The target is a DUF995 domain-containing protein from Hyphomicrobiales.

Target sequence: MKFRLSVTALFFTCVPLSTTLSATLPEGATELSSQEVRSMYEGKSSDWKSVRIFFASDGSAKMVRKDKKAYGEGNWKVSGNKMCLTIETVQVASGKKQKVDDCYTWHKSGEKYFMRWSGDEAKADAYRDNEPSRLSKGDRVSKEFAGLKK

Starting binder: SDEEIIKILEKMISILEDMIFKAEIRNNHVDDDSDEDKLLKAMIKTLGKMLSIVQKEHAKAVASQ

Predicted complex (target, then binder):
């Protein structure tokens, strides 16, 4: 990592490590197993800011944009503590194609889960602790995907 | 030439669309109402306005062929 947040190291060893530093992986965090990562996604839909993605049990994935301007499909897979997603998106109006190729690395500490997106691997302290709340059981994507694909 | 202008505009459209796409992917993983969220939303909005302008110029150039 090229950039380090060493705020806790600068203040004194007696200052407890604060779990409110959501960008920093807490001391003692451990990697999720592949089975734990699979359980995080399998049969669930994400509700991210611009997209919803369904992670099917057969390893397929479908995506729709919330503004209905694009859809996508591809695959997801788990390797170690990582989920990797490969999706080809299609813009509804133009037919233009774009590719998503991202991985998500997972750790846990107590009851909290920490995720790092592969686009942030060069940043120190790129972990987020709210990602499980963005996943829920059920397919909230495939019907709209089929309608957008026409 | 009109053809050269149209090709330049099409390339600009493609670049703007790619920039918007990448910014939106990044923003999916940023905390709501953070400084980064606000910056990315403002950038996406500005790129969208630029894209709209270039698309209008492209349509004018195509119509004038």
């Amino acid at each position: 990592m090229k950039f380090r947040l060493s705020v806790t190291a600068l203040f004194f060893t007696c200052v407890p490590l604060s779990t409110t530093l959501s960008a920093t992986l807490p001391e003692g965090a451990t990697e999720l197993s592949s089975q734990e990562v699979r359980s995080m996604y399998e049969g669930k839909s994400s509700d991210w800011k611009s997209v919803r993605i369904f992670f099917a049990s057969d390893g397929s994935a479908k995506m729709v944009r919330k503004d209905k301007k694009a859809y996508g499909e591809g695959n997801w897979k788990v390797s170690g503590n990582k989920m990797c997603l490969t999706i080809e998106t299609v813009q509804v109006a133009s037919g233009k194609k774009q590719k998503v190729d991202d991985c998500y690395t997972w750790h846990k500490s107590g009851e909290k889960y920490f995720m790092r997106w592969s686009g942030d691997e060069a940043k120190a302290d790129a972990y987020r602790d709210n990602e499980p709340s963005r996943l829920s059981k059920g397919d909230r994507v495939s019907k709209e995907f089929a309608g957008l694909k026409k | 030439s009109d053809e050269e202008i149209i090709k330049i505009l099409e390339k600009m459209i493609s670049i703007l669309e790619d920039m918007i796409f990448k910014a939106e992917i990044r923003n999916n993983h940023v905390d709501d109402d953070s400084d980064e969220d606000k910056l990315l939303k403002a950038m996406i909005k500005t790129l969208g306005k630029m894209l709209s302008i270039v698309q209008k110029e492209h349509a004018k150039a195509v119509a004038s062929q």

Every structure and outcome here is a computed prediction, not an experimental measurement.

## Round 1: Gly48

What does p.Gly48Ser do in the binder's second helix? It is predicted to be tolerated. Neither glycine nor serine keeps hold of the target, so the added hydroxyl finds no partner there. The starting design remains the current lead.

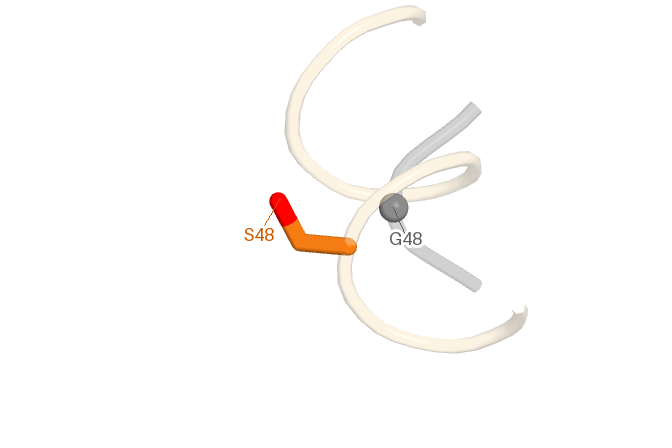
The p.Gly48Ser site has no target residue near enough to draw; close-ups show old side chains in gray, new ones in orange and target residues in blue. In every panel, a dashed line is a polar contact in that particular model; the description keeps to bonds found in a majority of the models.

## Round 2: Ile25

How does p.Ile25Val fare in the first helix? Predicted affinity holds steady. Valine rests against target Trp117 as isoleucine does, suggesting that either branched hydrophobic side chain suits this ring. A few contacts elsewhere lapse, and isoleucine stays.

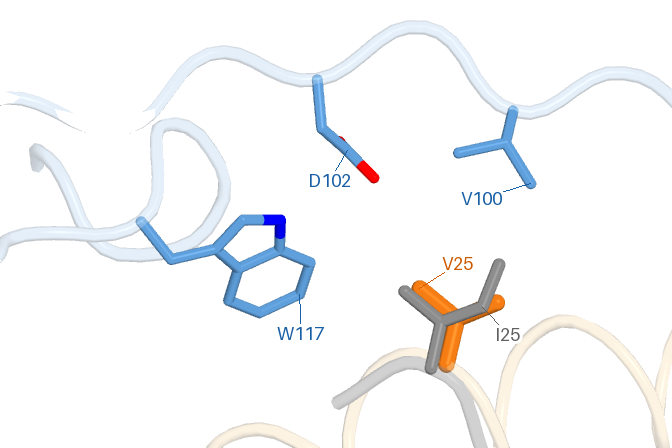
p.Ile25Val beside target Val100, Asp102 and Trp117.

## Round 3: Asp32

Does p.Asp32Glu, in the loop between the helices, make a difference? The modelled interaction is essentially unchanged. The longer acid preserves the salt bridge to target Lys49, so charge may matter more than reach. Aspartate is retained.

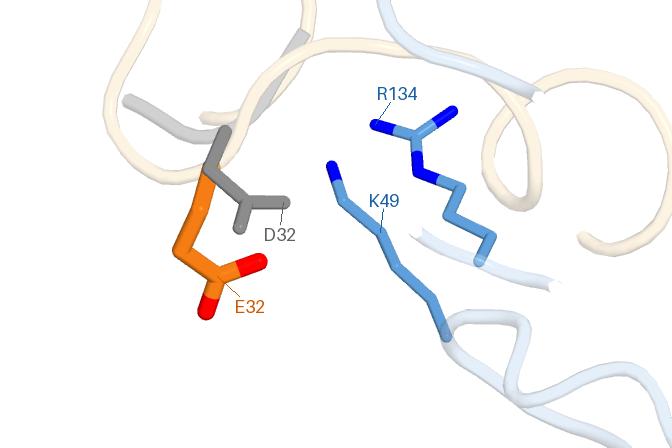
p.Asp32Glu with target Lys49 and Arg134.

## Round 4: Glu17 and Ser52

What follows from p.Glu17Trp/p.Ser52Asp, one substitution in each helix? Predicted affinity falls, and the pair is dropped. Glu17 forms a salt bridge with target Lys96, which the uncharged tryptophan only grazes. Position 52 stays clear of the target, while binder His29 trades target Tyr104 and Trp117 for Met115 and Glu131. Neither substitution can be blamed alone.

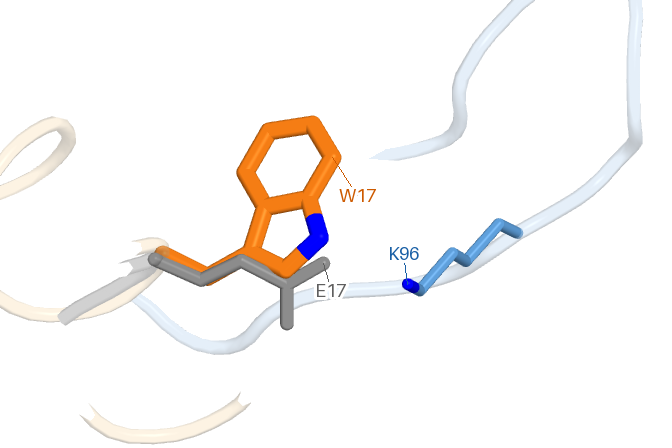
p.Glu17Trp near target Lys96, with the old binder overlaid on the new pose.

## Round 5: Glu17 and Leu39

And p.Glu17Trp/p.Leu39Ile? This pair is predicted to be tolerated, leaving the current lead in place. Tryptophan now lies against target Gln91 and Lys96, perhaps offsetting the lost salt bridge, and position 39 in the second helix engages nothing. Binder His29 shifts much as in round 4, so that shift does not explain the earlier decline.

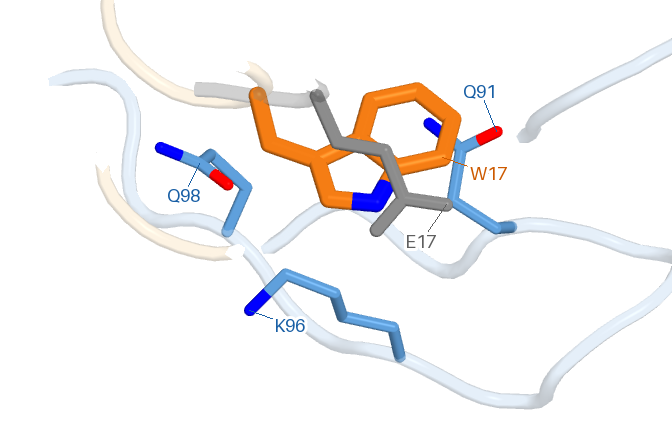
p.Glu17Trp among target Gln91, Lys96 and Gln98.

## Round 6: Glu17 and Asp18

What happens with p.Glu17Asp/p.Asp18Ser in the first helix? Predicted binding stays level, and neither is kept. The shorter Asp17 merely brushes target Lys96 and Gln98, and Ser18 gives up a faint touch on Gln98. The Lys96 salt bridge appears dispensable in this pose.

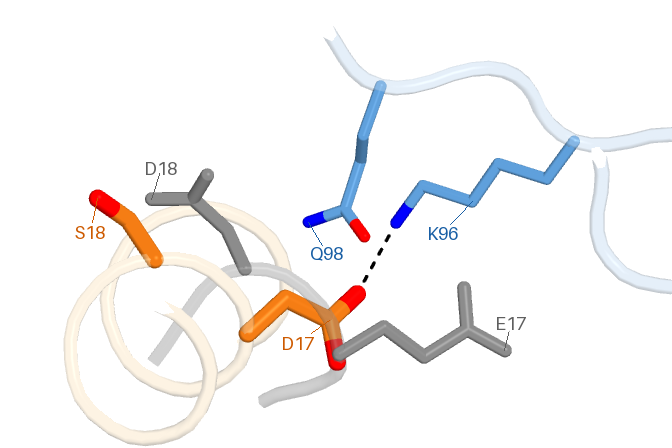
p.Glu17Asp/p.Asp18Ser with target Lys96 and Gln98.

## Round 7: Asp31 and Asp32

How does the loop respond to p.Asp31Glu/p.Asp32Glu? The modelled interaction is about as strong as before. Position 31 exchanges its salt bridge to target Arg128 for contact with Leu21, while Glu32 leans on target Lys49 and still pairs with its charge. Both aspartates stay.

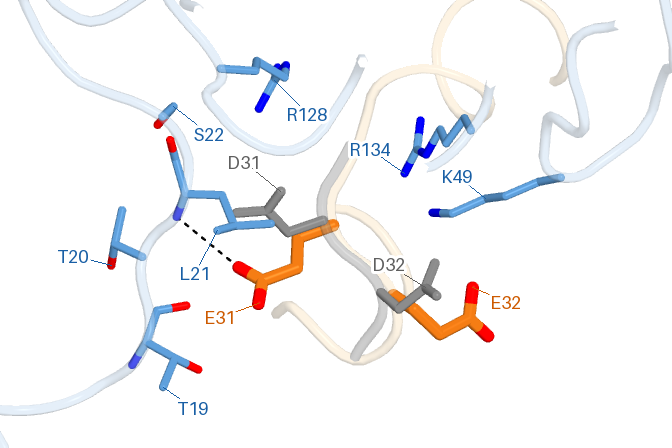
p.Asp31Glu/p.Asp32Glu near target Leu21, Lys49, Arg128 and Arg134.

## Round 8: Glu36

Does p.Glu36Asp matter in the second helix? It is expected neither to help nor to hurt, and is not adopted. Glutamate only skims target Lys123, so there is probably little to lose when aspartate falls short of it.

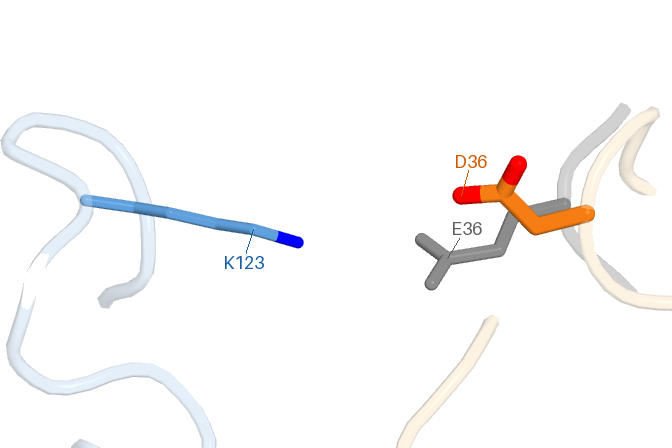
p.Glu36Asp beside target Lys123.

## Round 9: Asp31

What about p.Asp31Glu alone? Predicted affinity is about the same, so the current lead stands. The salt bridge to target Arg128 gives way to glancing contacts with Leu21, Lys49, Arg128 and Arg134. As in round 7, that bridge seems to contribute little.

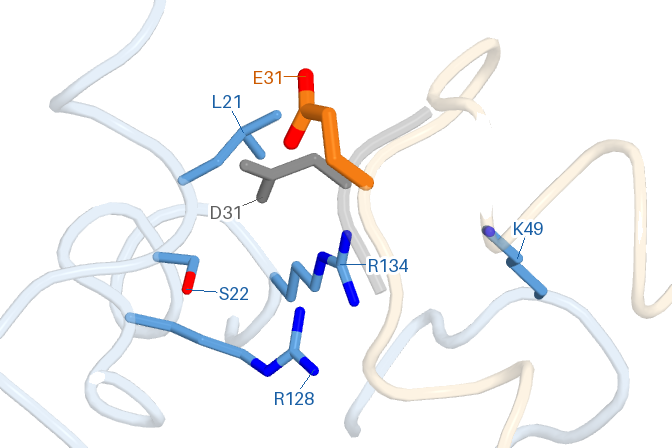
p.Asp31Glu amid target Leu21, Ser22, Lys49, Arg128 and Arg134.

## Round 10: Binder Lys49

What comes of reversing a charge with p.Lys49Glu in the binder's second helix? The substitution is predicted to be tolerated but is not kept. Neither side chain settles against the target, which probably explains the indifference to charge.

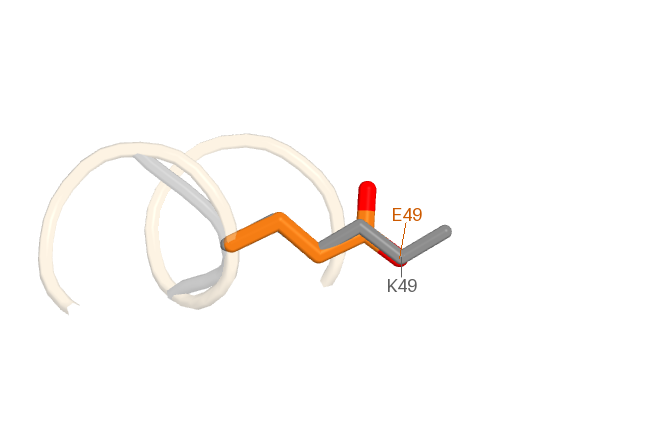
The p.Lys49Glu site, with the old binder overlaid on the new pose and no target residue within drawing range.

## Round 11: His29

What is the effect of p.His29Tyr at the end of the first helix? It is predicted to be severely damaging and is discarded. Histidine nestles among target Trp48, Tyr104 and Trp117, hydrogen bonding to Tyr104 and, through its backbone, to Arg128. The tyrosine variant cannot be placed reliably on the target; its larger ring may not fit this aromatic pocket.

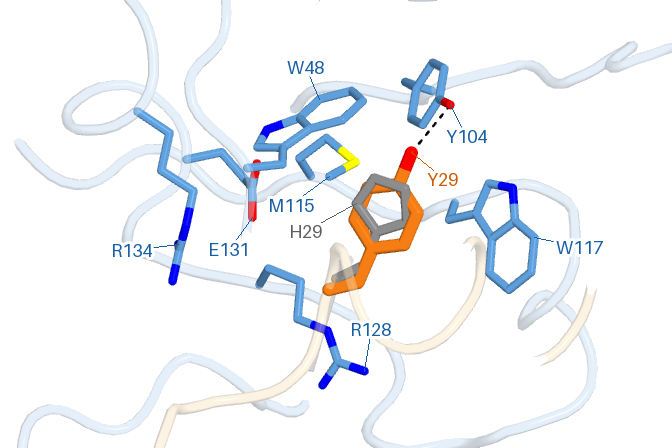
p.His29Tyr with nearby target residues including Trp48, Tyr104, Trp117 and Arg128.

## Round 12: Asn27

How does p.Asn27Tyr fare in the same helix? Predicted affinity rises sharply, and this becomes the current lead. Asparagine offers just a backbone hydrogen bond to target Lys49. Tyrosine keeps it and lays its ring against Lys49 and Ser50, plausibly anchoring that target loop with added surface. Elsewhere, binder Glu17 loses its Lys96 salt bridge but hydrogen bonds to target Ser94, and binder Glu24 bonds to target Ser50.

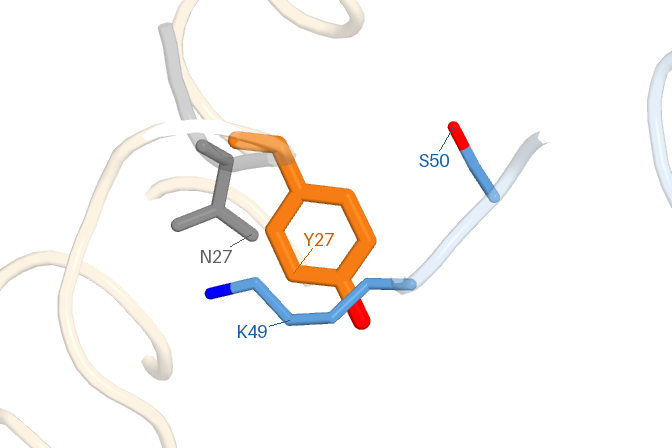
p.Asn27Tyr against target Lys49 and Ser50.

## Round 13: Glu17 and Ser52

What does p.Glu17Trp/p.Ser52Asp do with Tyr27 present? The modelled interaction gets weaker, so the pair is set aside. Tryptophan meets target Gln91 and hydrogen bonds to Gln98, but gives up glutamate's hold on Ser94 and Lys96. Binder Ser14 and Asp18 also lose bonds to Lys96. These losses may outweigh Asp52's new salt bridge to target Lys69.

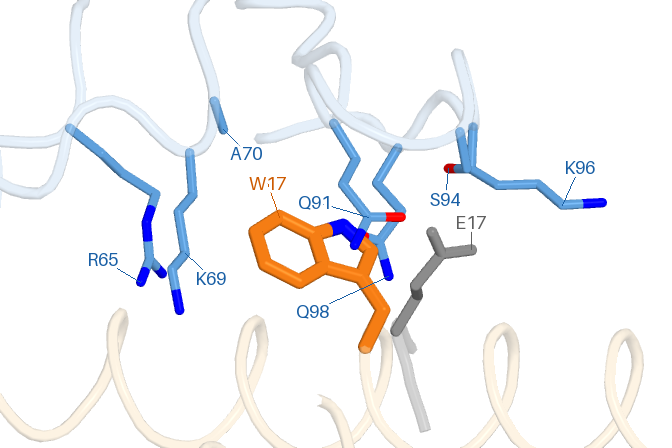
p.Glu17Trp near target Gln91, Ser94, Lys96 and Gln98.

## Round 14: Ser52 and Gln55

What about p.Ser52Asp/p.Gln55Leu, both in the second helix? The design is predicted to bind more tightly and takes over as the current lead. Asp52 pairs with target Lys69, where serine had no partner, and Leu55 makes hydrophobic contact with target Ala93, which glutamine only brushed. Both suit their neighbours chemically, but their shares of the gain cannot be separated.

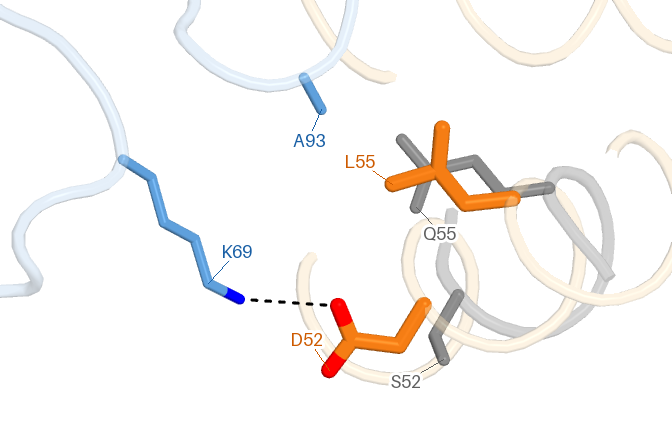
p.Ser52Asp/p.Gln55Leu facing target Lys69 and Ala93.

## Round 15: His29

Where does p.His29Asp lead? Predicted affinity falls steeply, and histidine stays. Aspartate still touches target Trp117 and gains a salt bridge and backbone hydrogen bond to Arg128, but loses both packing and hydrogen bonding with Tyr104. Together with round 11, this suggests that the pocket prefers a compact polar ring to a larger ring or a small acid.

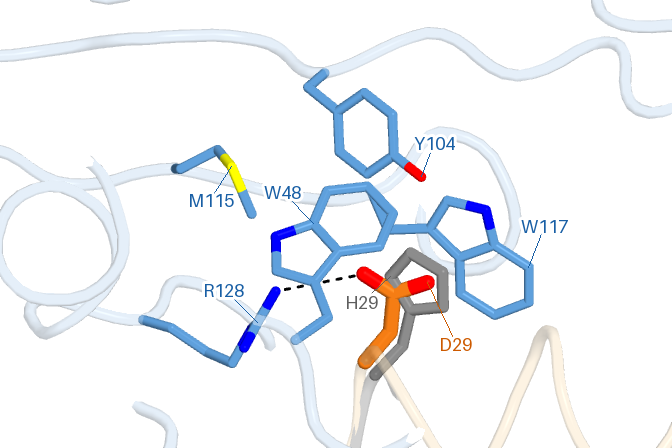
p.His29Asp among target Trp48, Tyr104, Met115, Trp117 and Arg128.

## Round 16: Glu17 and Glu24

What does p.Glu17Trp/p.Glu24Leu do to the first helix? The pair is expected to hurt badly and is not carried forward. Trp17 keeps only target Gln91, losing Ser94, Lys96 and Gln98. Leu24 touches target Ser50 and Arg65 and removes a like-charge encounter with Asp67, but forfeits the Arg65 salt bridge. Either loss of polar contacts could contribute.

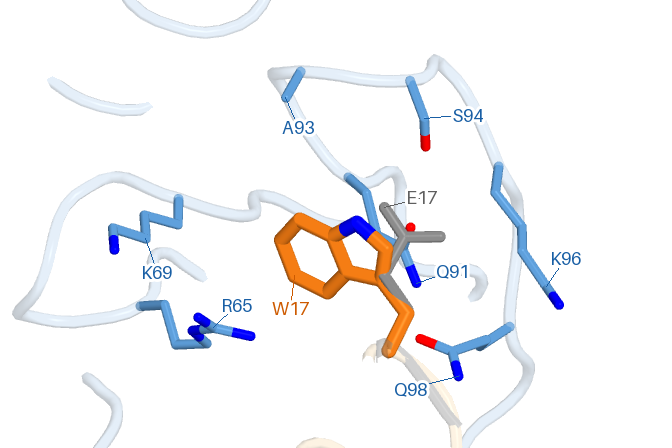
p.Glu17Trp with surrounding target residues including Gln91, Ser94, Lys96 and Gln98.

## Round 17: Tyr27 and His29

How does p.Tyr27Leu/p.His29Pro turn out? The modelled interaction gets far weaker, and both are dropped. No dependable binding pose emerges. Gone are the ring against target Lys49 and Ser50 and the ring against Tyr104 and Trp117. Proline may also distort the helix end, though its effect is not isolated.

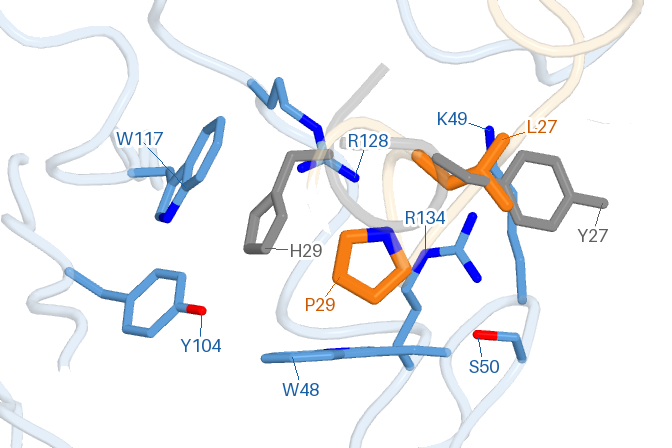
p.Tyr27Leu/p.His29Pro overlaid on the earlier design's pose, near target Lys49, Ser50, Tyr104 and Trp117.

## Round 18: Phe21

What happens with p.Phe21Val in the first helix? The design is predicted to bind much more weakly, so phenylalanine remains. Its ring spans target Gln98 and Val100, whereas valine reaches only Gln98. Binder Ile25 picks up Val100, but Asp52 and Leu55 lose their target partners, suggesting that the large ring helps seat both helices.

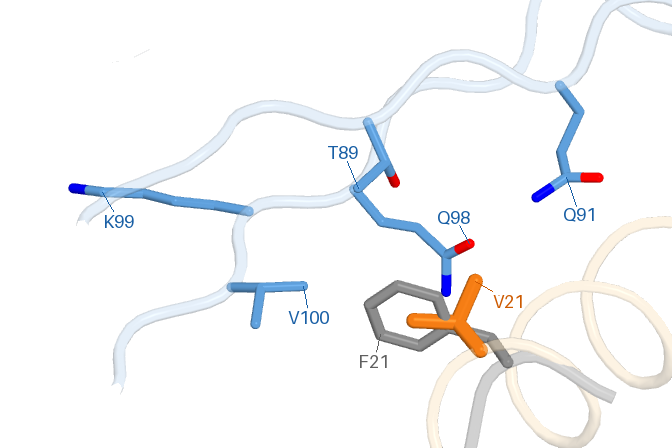
p.Phe21Val over target Thr89, Gln91, Gln98, Lys99 and Val100.

## Round 19: Glu17

And p.Glu17Tyr by itself? It is predicted to be highly damaging and is not kept. Tyrosine retains contact with target Gln91 and Lys96 and the backbone bond to Gln98, but touches Ser94 without hydrogen bonding. Binder Ser14 loses its backbone bond to target Lys96, as in rounds 13 and 16. Although the starting pose can accommodate tryptophan, the pose adopted since round 12 seems ill suited to a bulky ring here.

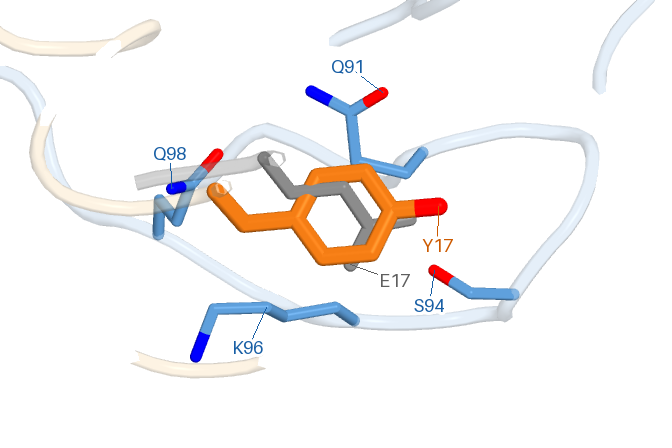
p.Glu17Tyr beside target Gln91, Ser94, Lys96 and Gln98.

## What the predictions favor

The best design overall is that of round 14, carrying p.Asn27Tyr/p.Ser52Asp/p.Gln55Leu. It has a confidently modelled interface and is predicted to bind far more tightly than the starting binder.

Final binder: SDEEIIKILEKMISILEDMIFKAEIRYNHVDDDSDEDKLLKAMIKTLGKMLDIVLKEHAKAVASQ

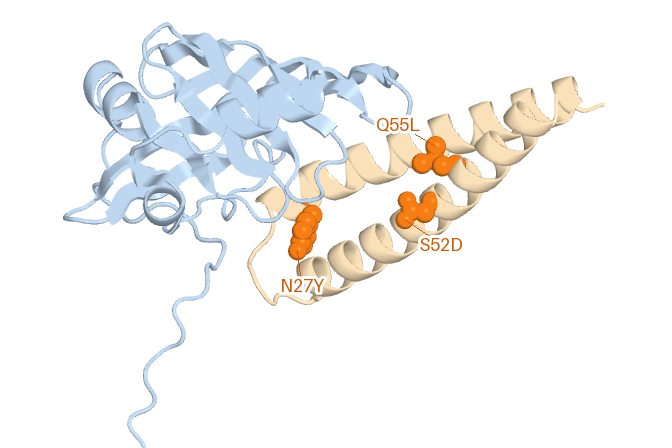
The final complex, with the target in pale blue, the binder in pale orange and side chains that differ from the start as orange spheres.

The predictions favor an interface carried by rings on the binder's first helix: Phe21 over target Gln98 and Val100, Tyr27 against target Lys49 and Ser50, and His29 at target Tyr104 and Trp117. Tyr27 supplies the largest gain. Position 25 accepts isoleucine or valine against target Trp117.

Around this core, they favor Glu17 hydrogen bonding to target Ser94, and acids facing the target's positive charges: Glu24 at Arg65, Asp32 and Asp37 at Lys49, and Asp52 at Lys69, the last alongside a hydrophobic Leu55 at target Ala93. Not all of these contacts are tested individually.

Shrinking Phe21, replacing His29 with tyrosine or aspartate, or placing an aromatic residue at 17 once Tyr27 is present is expected to hurt. So are the pairs that remove Glu24 or introduce Pro29. Swapping aspartate and glutamate around the loop, or altering binder positions 48 and 49 away from the interface, offers no predicted gain.